# Side-chain swaps in a nanobody against a GNAT family acetyltransferase

A lysine flanked by an aspartate and a tyrosine marks this site on the target, a GNAT family N-acetyltransferase from Enterobacterales. The binder is a 120-residue nanobody. Every structure and outcome discussed here comes from computational prediction, with nothing measured.

Target sequence: MEILAKSPKNCSADELKLFEELVFMGDEVDPNGLKDRILNAEQLFFIKEDKYVGIAALKRPKKSYKSDVFYKAGSSDEDKYEYEIGWIYIIEEERENGYGGMLMDSISNYLSNNSSSKACFGTVRENNTGMQRLFAKHGFSKVGHSYNSTRGEYSLVLYVPYV

Starting nanobody: QVQLQESGGGLVQAGGSLRLSCAASGSISNFFSLDWDRQAPGKQRELVATIYLSGITVYADSVKGRFTISRDNAKNTVYLQMNSLKPEDTAVYYCNAIKKRGGGLSDHYWGQGTQVTVSS

Predicted structure:
């Protein structure tokens, strides 16, 4: 079992296509412009056994998007958090094997070596208790209040590193 | 409700070749992945090969360079071409597949298996 951590520029075309397909399997993103957003990420993470079973990304959010997220959540601290953790997906049959935690640890290690382990945030659907628990177990806490997604009919909560 | 049925197994001498087929009862064009797994007597089931929707393939180290997975969406069939067979390739070979259901959920389908026996 290994975690592959690569910038998009160091991924093969096949790795980028597979990443995009796994993002789409999660069914939580606008497919328009997804490839370009993947190419703009700081780092992509794959979890691989004999085959690829999960992904995550450390994204470089646009300033306007980040400001909007923090504003909607009721926080003005957006300048403390350069990166966004997102596109966390594990194939359903492989869940409950600790892979989400391994991805979070890999992201933390990357940040510690390249920036600050506290320079990131995440947004989670309010009804996704599993993902909220994953963030909480890895040193993140909610900030502010839930807010409505721009595109959808679901609520989001903002997570930032504790302390 | 997709059913998968393997065929093409049998007895072959070491160094020989076989081609396994996995016929689906419905369309495979939107399946995220299709796999061949195998299980030898007294052993755990192991992945042999995967083909993803994009056509990307992944192989177990023990079969790289000898086995090739492919899919024919028009025929709703997945193939495993097995060349340079060794006695340690003896196993029941299973086809299986993952299809997106939505909401981060998926459906997983398994075939009943086909026996491959490689004699020394």
């Amino acid at each position: 079992m290994e975690i592959l951590a690569k910038s998009p520029k160091n991924c093969s075309a096949d790795e980028l296509k597979l990443f995009e397909e796994l993002v789409f399997m999660g069914d939580e993103v606008d497919p328009n412009g997804l490839k370009d957003r993947i190419l703009n990420a700081e780092q992509l993470f794959f979890i691989k056994e004999d085959k690829y079973v999960g992904i995550a990304a450390l994204k470089r959010p646009k300033k306007s998007y980040k400001s909007d997220v923090f504003y909607k959540a009721g926080s003005s601290d957006e300048d403390k958090y350069e990166y966004e953790i997102g596109w966390i997906y594990i194939i359903e049959e492989e869940r409950e094997n600790g892979y989400g935690g391994m991805l979070m640890d890999s992201i933390s290690n990357y940040l510690s070596n390249n920036s600050s382990s506290k320079a990131c945030f995440g947004t989670v659907r309010e009804n996704n208790t599993g993902m909220q628990r994953l963030f909480a177990k890895h040193g993140f806490s909610k900030v502010g209040h839930s807010y409505n997604s721009t595109r959808g009919e679901y609520s989001l909560v903002l997570y930032v590193p504790y302390v | 409700q997709v059913q998968l049925q393997e065929s093409g197994g049998g007895l072959v001498q070491a160094g020989g070749s076989l081609r396994l087929s996995c016929a689906a009862s419905g369309s495979i064009s939107n399946f995220f992945s299709l796999d061949w797994d195998r299980q030898a007597p007294g052993k755990q089931r192991e992945l042999v090969a995967t083909i993803y929707l994009s056509g990307i393939t992944v192989y177990a180290d023990s079969v790289k360079g000898r086995f090739t997975i492919s899919r024919d969406n028009a025929k709703n069939t997945v193939y495993l071409q097995m060349n340079s067979l060794k006695p340690e390739d003896t196993a029941v070979y299973y086809c299986n597949a993952i299809k997106k259901r939505g909401g981060g959920l998926s459906d997983h389908y398994w075939g009943q298996g086909t026996q491959v026996t490689v004699s020394s």

Numbering is sequential along each chain, with no antibody scheme applied. That lysine, target K51, starts in a salt bridge with binder D35. Binder F32 and CDR2 lie along the target helix carrying L18 and E21, while CDR3 reaches target D27, E92 and R95. Both chains have a Y52. Each mutant is built on and compared with the baseline, meaning the best design so far.

## S54N+I56N+G104R

The model estimates that S54N+I56N+G104R greatly diminishes binding. In the baseline, CDR2 residue S54 hydrogen-bonds to target E21, binder I56 rests against target D14 and L18, and the backbone of CDR3 residue G104 bonds to target R95.

The mutant cannot be placed reliably. Losing a hydrophobic contact or crowding the glycine position could be responsible, but the swaps cannot be separated. None is kept.

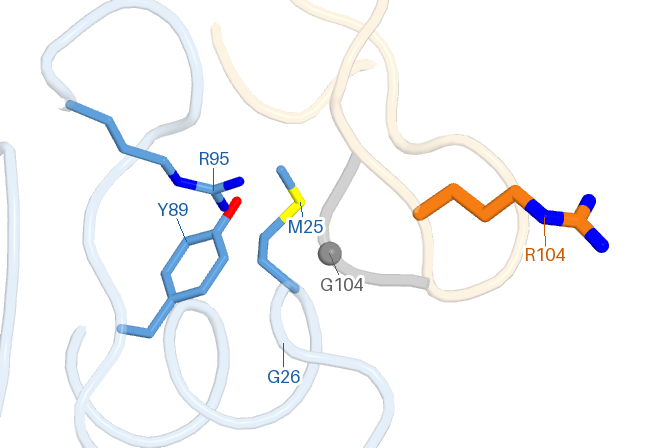
G104R laid onto the earlier pose, with the old residue gray, the new side chain orange and target M25, G26, Y89 and R95 blue. The close-ups each come from a single predicted structure, whose polar contacts are dashed; only those that persist from model to model count as bonds in the text.

## Y52V

The predicted binding change for Y52V is a large decrease. This CDR2 tyrosine lies against target L18 and hydrogen-bonds to the backbone of target Y52. With valine, no dependable pose emerges. Valine is hydrophobic but short and has no hydroxyl, so it probably cannot do both jobs. Tyrosine stays.

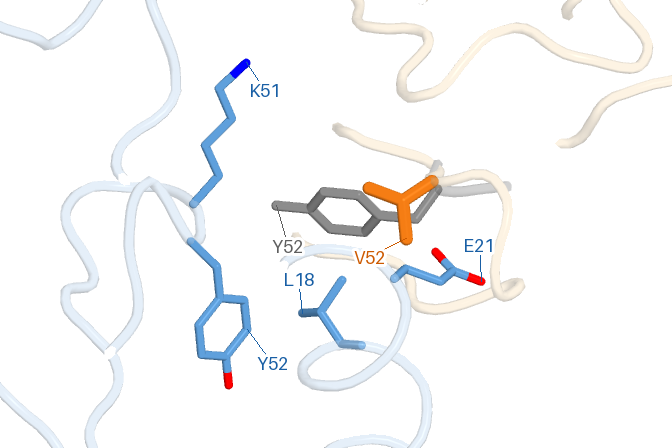
Binder Y52V laid onto the earlier pose, beside target L18, E21, K51 and Y52.

## Y52S

After Y52S, the binder is expected to show a large loss in affinity, and its placement is again uncertain. Serine offers a hydroxyl, but much closer to the main chain. Together with valine, this suggests that the ring is needed to cover target L18 and carry the hydroxyl to the target backbone. The baseline stands.

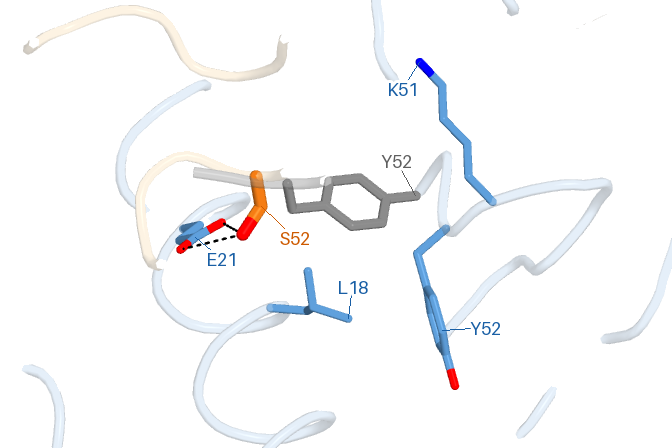
Binder Y52S with target L18, E21, K51 and Y52.

## K100A

There is reason to expect that K100A leaves binding about the same. The CDR3 lysine runs along target F24, M25 and D27, bonding to the F24 backbone and forming a salt bridge with D27. Alanine only grazes M25.

Elsewhere, binder S54, I56 and V58 pick up contacts with target L18, E15 and K48, respectively. These may compensate, or the lysine may contribute less than its contacts suggest. The swap is not carried forward.

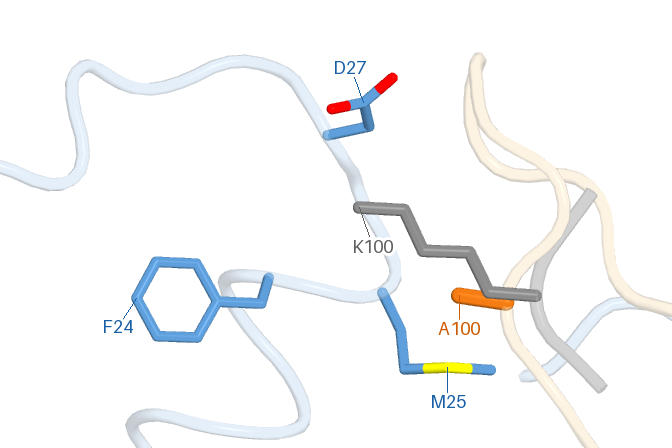
K100A with target F24, M25 and D27.

## L105P

For L105P, predicted affinity worsens. This CDR3 leucine only brushes target E92 and R95, and proline brushes E92 alone. The neighbors change more: binder K100 loses its hydrogen bond to target F24, and binder G104 loses its bond to target R95. Proline restricts the backbone and plausibly distorts the loop, so leucine stays.

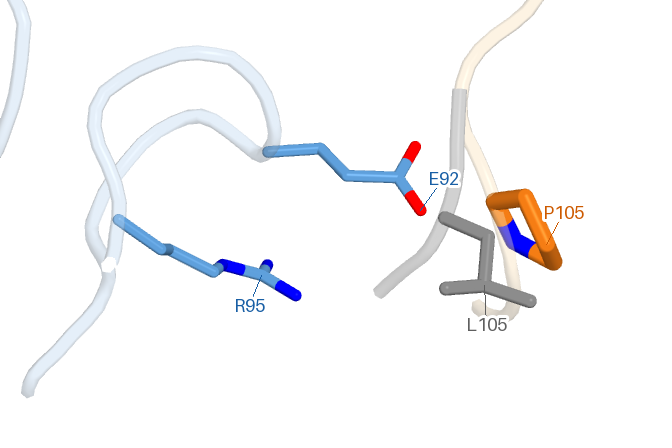
L105P with target E92 and R95.

## S33R

When S33R is modeled, the complex is stabilized. The CDR1 serine has no consistent partner, whereas arginine lies along target K51 and forms a salt bridge with target E93. Its length and charge apparently outweigh the loss of the binder D35 bridge to K51 and the binder H108 contact with E93.

The CDR2 contacts gained with K100A and L105P appear here too, so they are unlikely to explain the improvement alone. This mutant becomes the baseline.

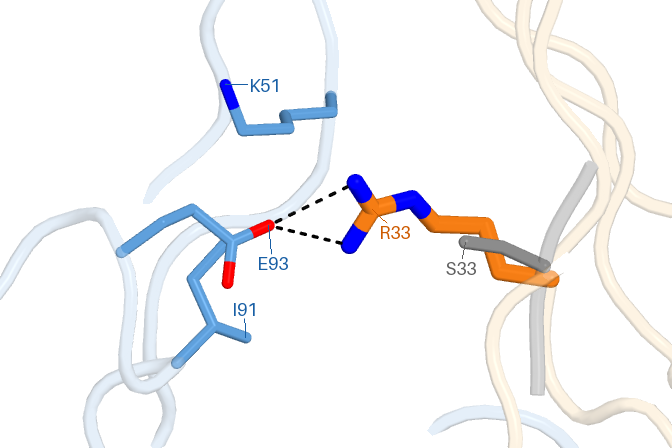
S33R with target K51, I91 and E93.

## G103Y

The model estimates that G103Y diminishes binding. The backbone of this CDR3 glycine hydrogen-bonds to target D27, while tyrosine loses that bond and merely skims target G26, E28 and R125. Binder K100 also loses its contact and salt bridge with D27. A bulky ring probably keeps the loop from settling here, and glycine is retained.

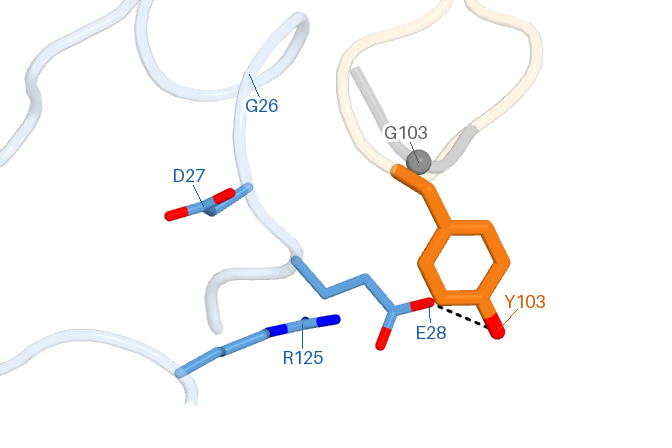
G103Y with target G26, D27, E28 and R125.

## K100R

The computed binding change for K100R is essentially none. Arginine reproduces the lysine's contacts with target F24, M25 and D27, including the backbone hydrogen bond and the salt bridge. That fits an exchange between long, positive side chains. The baseline keeps lysine.

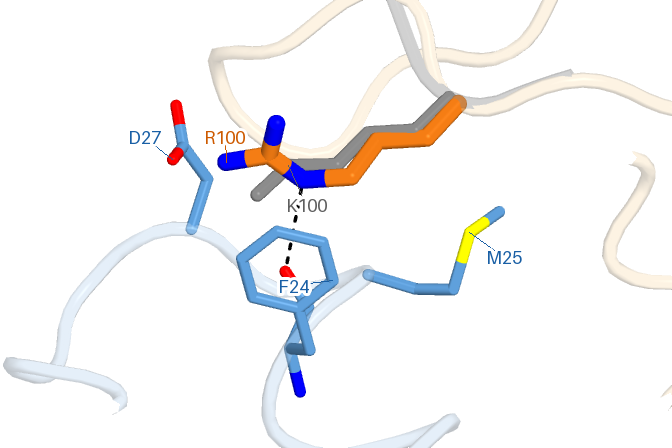
K100R with target F24, M25 and D27.

## V58I

After V58I, the binder is predicted to lose affinity relative to the baseline. At this CDR2 position, valine and isoleucine both sit against target K48, D50, K51 and Y52, so the contacts do not explain the loss. The mutant is set aside.

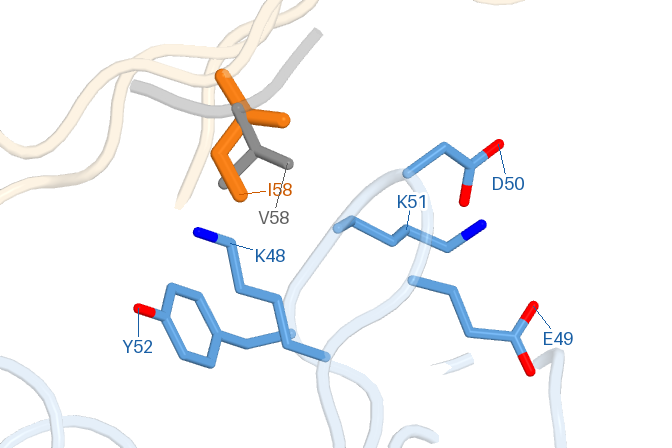
V58I with target K48, E49, D50, K51 and Y52.

## F32L+G103Y+S106T

There is reason to expect that F32L+G103Y+S106T makes binding much weaker. In CDR1, F32 spans target L18, E21, L22 and M25, but leucine reaches only M25. Binder Y103 again lacks the backbone bond to target D27. Binder T106 keeps the serine's backbone bond to target E92 and adds a side-chain bond.

The drop exceeds that of G103Y alone, plausibly because leucine covers less of the helix, although F32L is not tested separately. All three swaps are dropped.

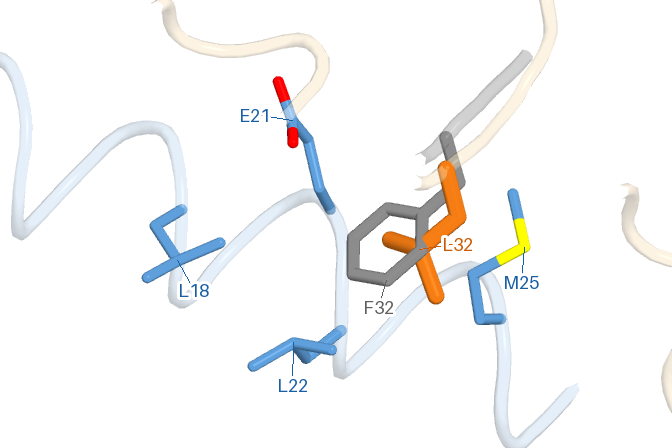
F32L with target L18, E21, L22 and M25.

## R33Y

For R33Y, predicted affinity worsens. Tyrosine still lies against target K51 and also reaches target I91, but cannot form the salt bridge with target E93. Binder D35 regains its bridge to K51, binder T50 and F32 gain contacts with K51 and I91, respectively, and binder V58 leaves target D50.

The added packing seems not to make up for the missing positive charge near an acidic patch. Arginine stays.

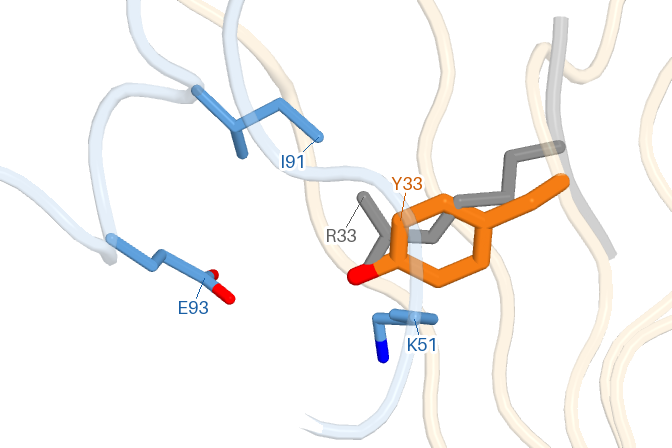
R33Y with target K51, I91 and E93.

## R33S+T50Y+L105R

When R33S+T50Y+L105R is modeled, the complex is severely destabilized, with no trustworthy pose. In the baseline, binder R33 bridges to target E93, T50 in CDR2 lightly touches target D50 and K51, and binder L105 rests on target E92.

Reverting R33 undoes an earlier gain, and a tyrosine at 50 might crowd the target loop, but the blame cannot be divided. The baseline is unchanged.

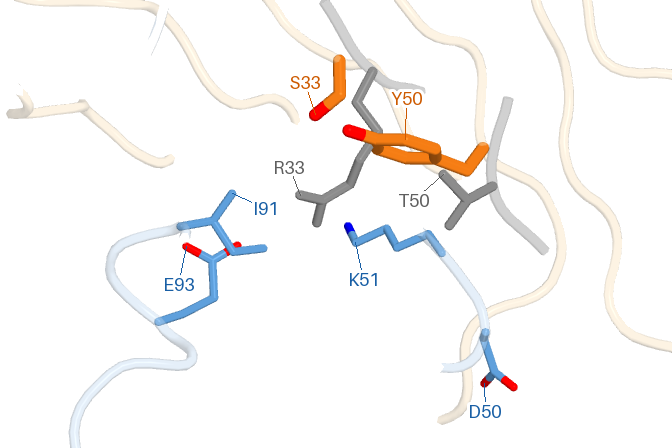
R33S and T50Y with target D50, K51, I91 and E93.

## V58I+I98L+S106T

The model estimates that V58I+I98L+S106T boosts binding. In CDR3, I98 has no regular partner, whereas leucine, branching farther from the backbone, makes a hydrophobic contact with target I91. Binder I58 keeps target K48 and Y52 but gives up D50 and K51, and binder T106 preserves the backbone bond to target E92. Binder D35 recovers its bridge to target K51, binder T50 settles against that lysine, and the binder G104 backbone gains a bond to target Y89.

I98L is a tempting explanation, since V58I alone is unfavorable, but nothing isolates it and the swaps may cooperate. All three enter the baseline.

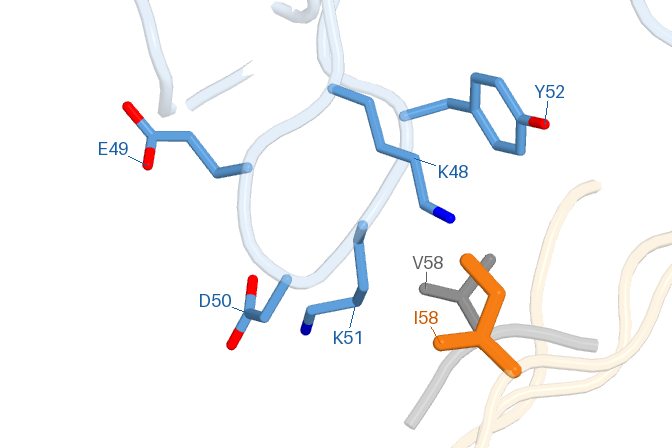
V58I with target K48, E49, D50, K51 and Y52.

## I58K

The predicted binding change for I58K is a large decrease. Isoleucine lies against target K48 and Y52, while the lysine mutant finds no convincing pose. A likely reason is that a positive charge replaces a hydrophobic contact near target K48 and K51. Isoleucine stays.

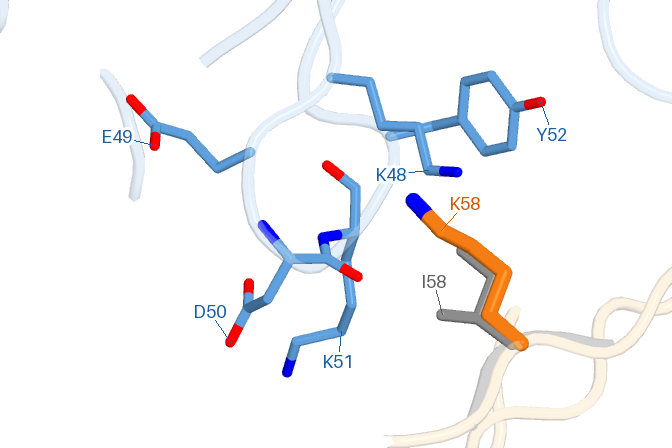
I58K laid onto the earlier pose, beside target K48, E49, D50, K51 and Y52.

## K100R+L105R+T106S

After K100R+L105R+T106S, the binder is expected to roughly match the baseline in affinity. Binder R100 holds target F24 and M25 but loses D27, while binder R105 and S106 preserve their predecessors' contacts with target E92. Binder F32 gains target I91, binder T50 leaves target K51, and binder R101 loses its salt bridge to E92.

These changes may be small or may offset each other. None of the swaps is adopted.

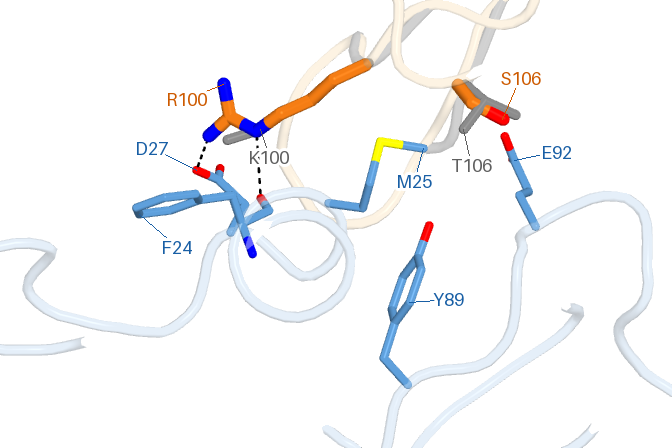
K100R and T106S with target F24, M25, D27, Y89 and E92.

## R33N+I56P+G102R

There is reason to expect that R33N+I56P+G102R makes binding weaker. In this baseline, binder R33 lies against target K51 despite their like charges, and asparagine hardly reaches it. Binder P56 keeps target D14 and L18 but loses E15. Binder R102, like the glycine it replaces, only grazes target D27.

Binder S54 gains a bond to target E21 and binder I58 meets K51, but binder F32, T50 and Y52 lose packing against target L18, K51 and Y52, respectively. Looser packing may explain the result, though no single swap can be blamed. The mutant is dropped.

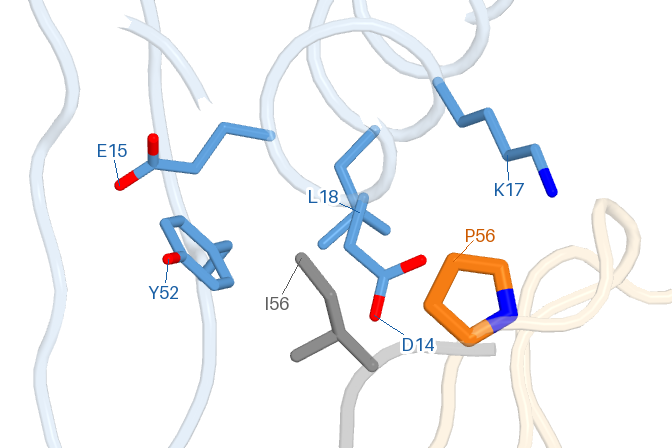
I56P with target D14, E15, K17, L18 and Y52.

## The resulting design: S33R+V58I+I98L+S106T

The best design overall carries S33R+V58I+I98L+S106T. It is predicted to bind far better than the starting nanobody, with a confidently modeled interface.

Final sequence: QVQLQESGGGLVQAGGSLRLSCAASGSISNFFRLDWDRQAPGKQRELVATIYLSGITIYADSVKGRFTISRDNAKNTVYLQMNSLKPEDTAVYYCNALKKRGGGLTDHYWGQGTQVTVSS

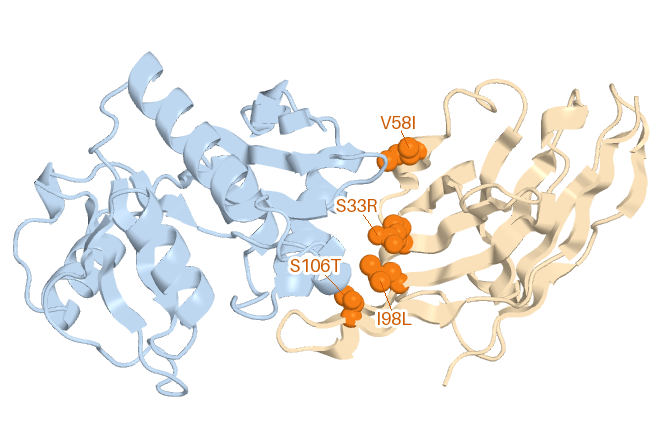
The whole final complex, with the target pale blue, the binder pale orange and side chains that differ from the start as orange spheres.

## What this target wants from a binder

The predictions favor aromatic residues against the target's L18 helix: a tyrosine at binder 52 that also reaches the target backbone, and probably phenylalanine at 32, supported by I56. Arginine is the best residue tried at binder 33, although its initial salt bridge to target E93 is absent from the final model. There it lies along target K51, whose charge is met by binder D35.

Binder 58 suits an aliphatic side chain, with isoleucine favored only alongside L98, which meets target I91, and T106. CDR3 appears to depend on backbone hydrogen bonds from 103, 104 and 106 to target D27, Y89, R95 and E92, while binder 100 tolerates alanine or arginine.

The models argue against small residues at binder 52, lysine at 58, a bulky ring at 103 and proline at 105.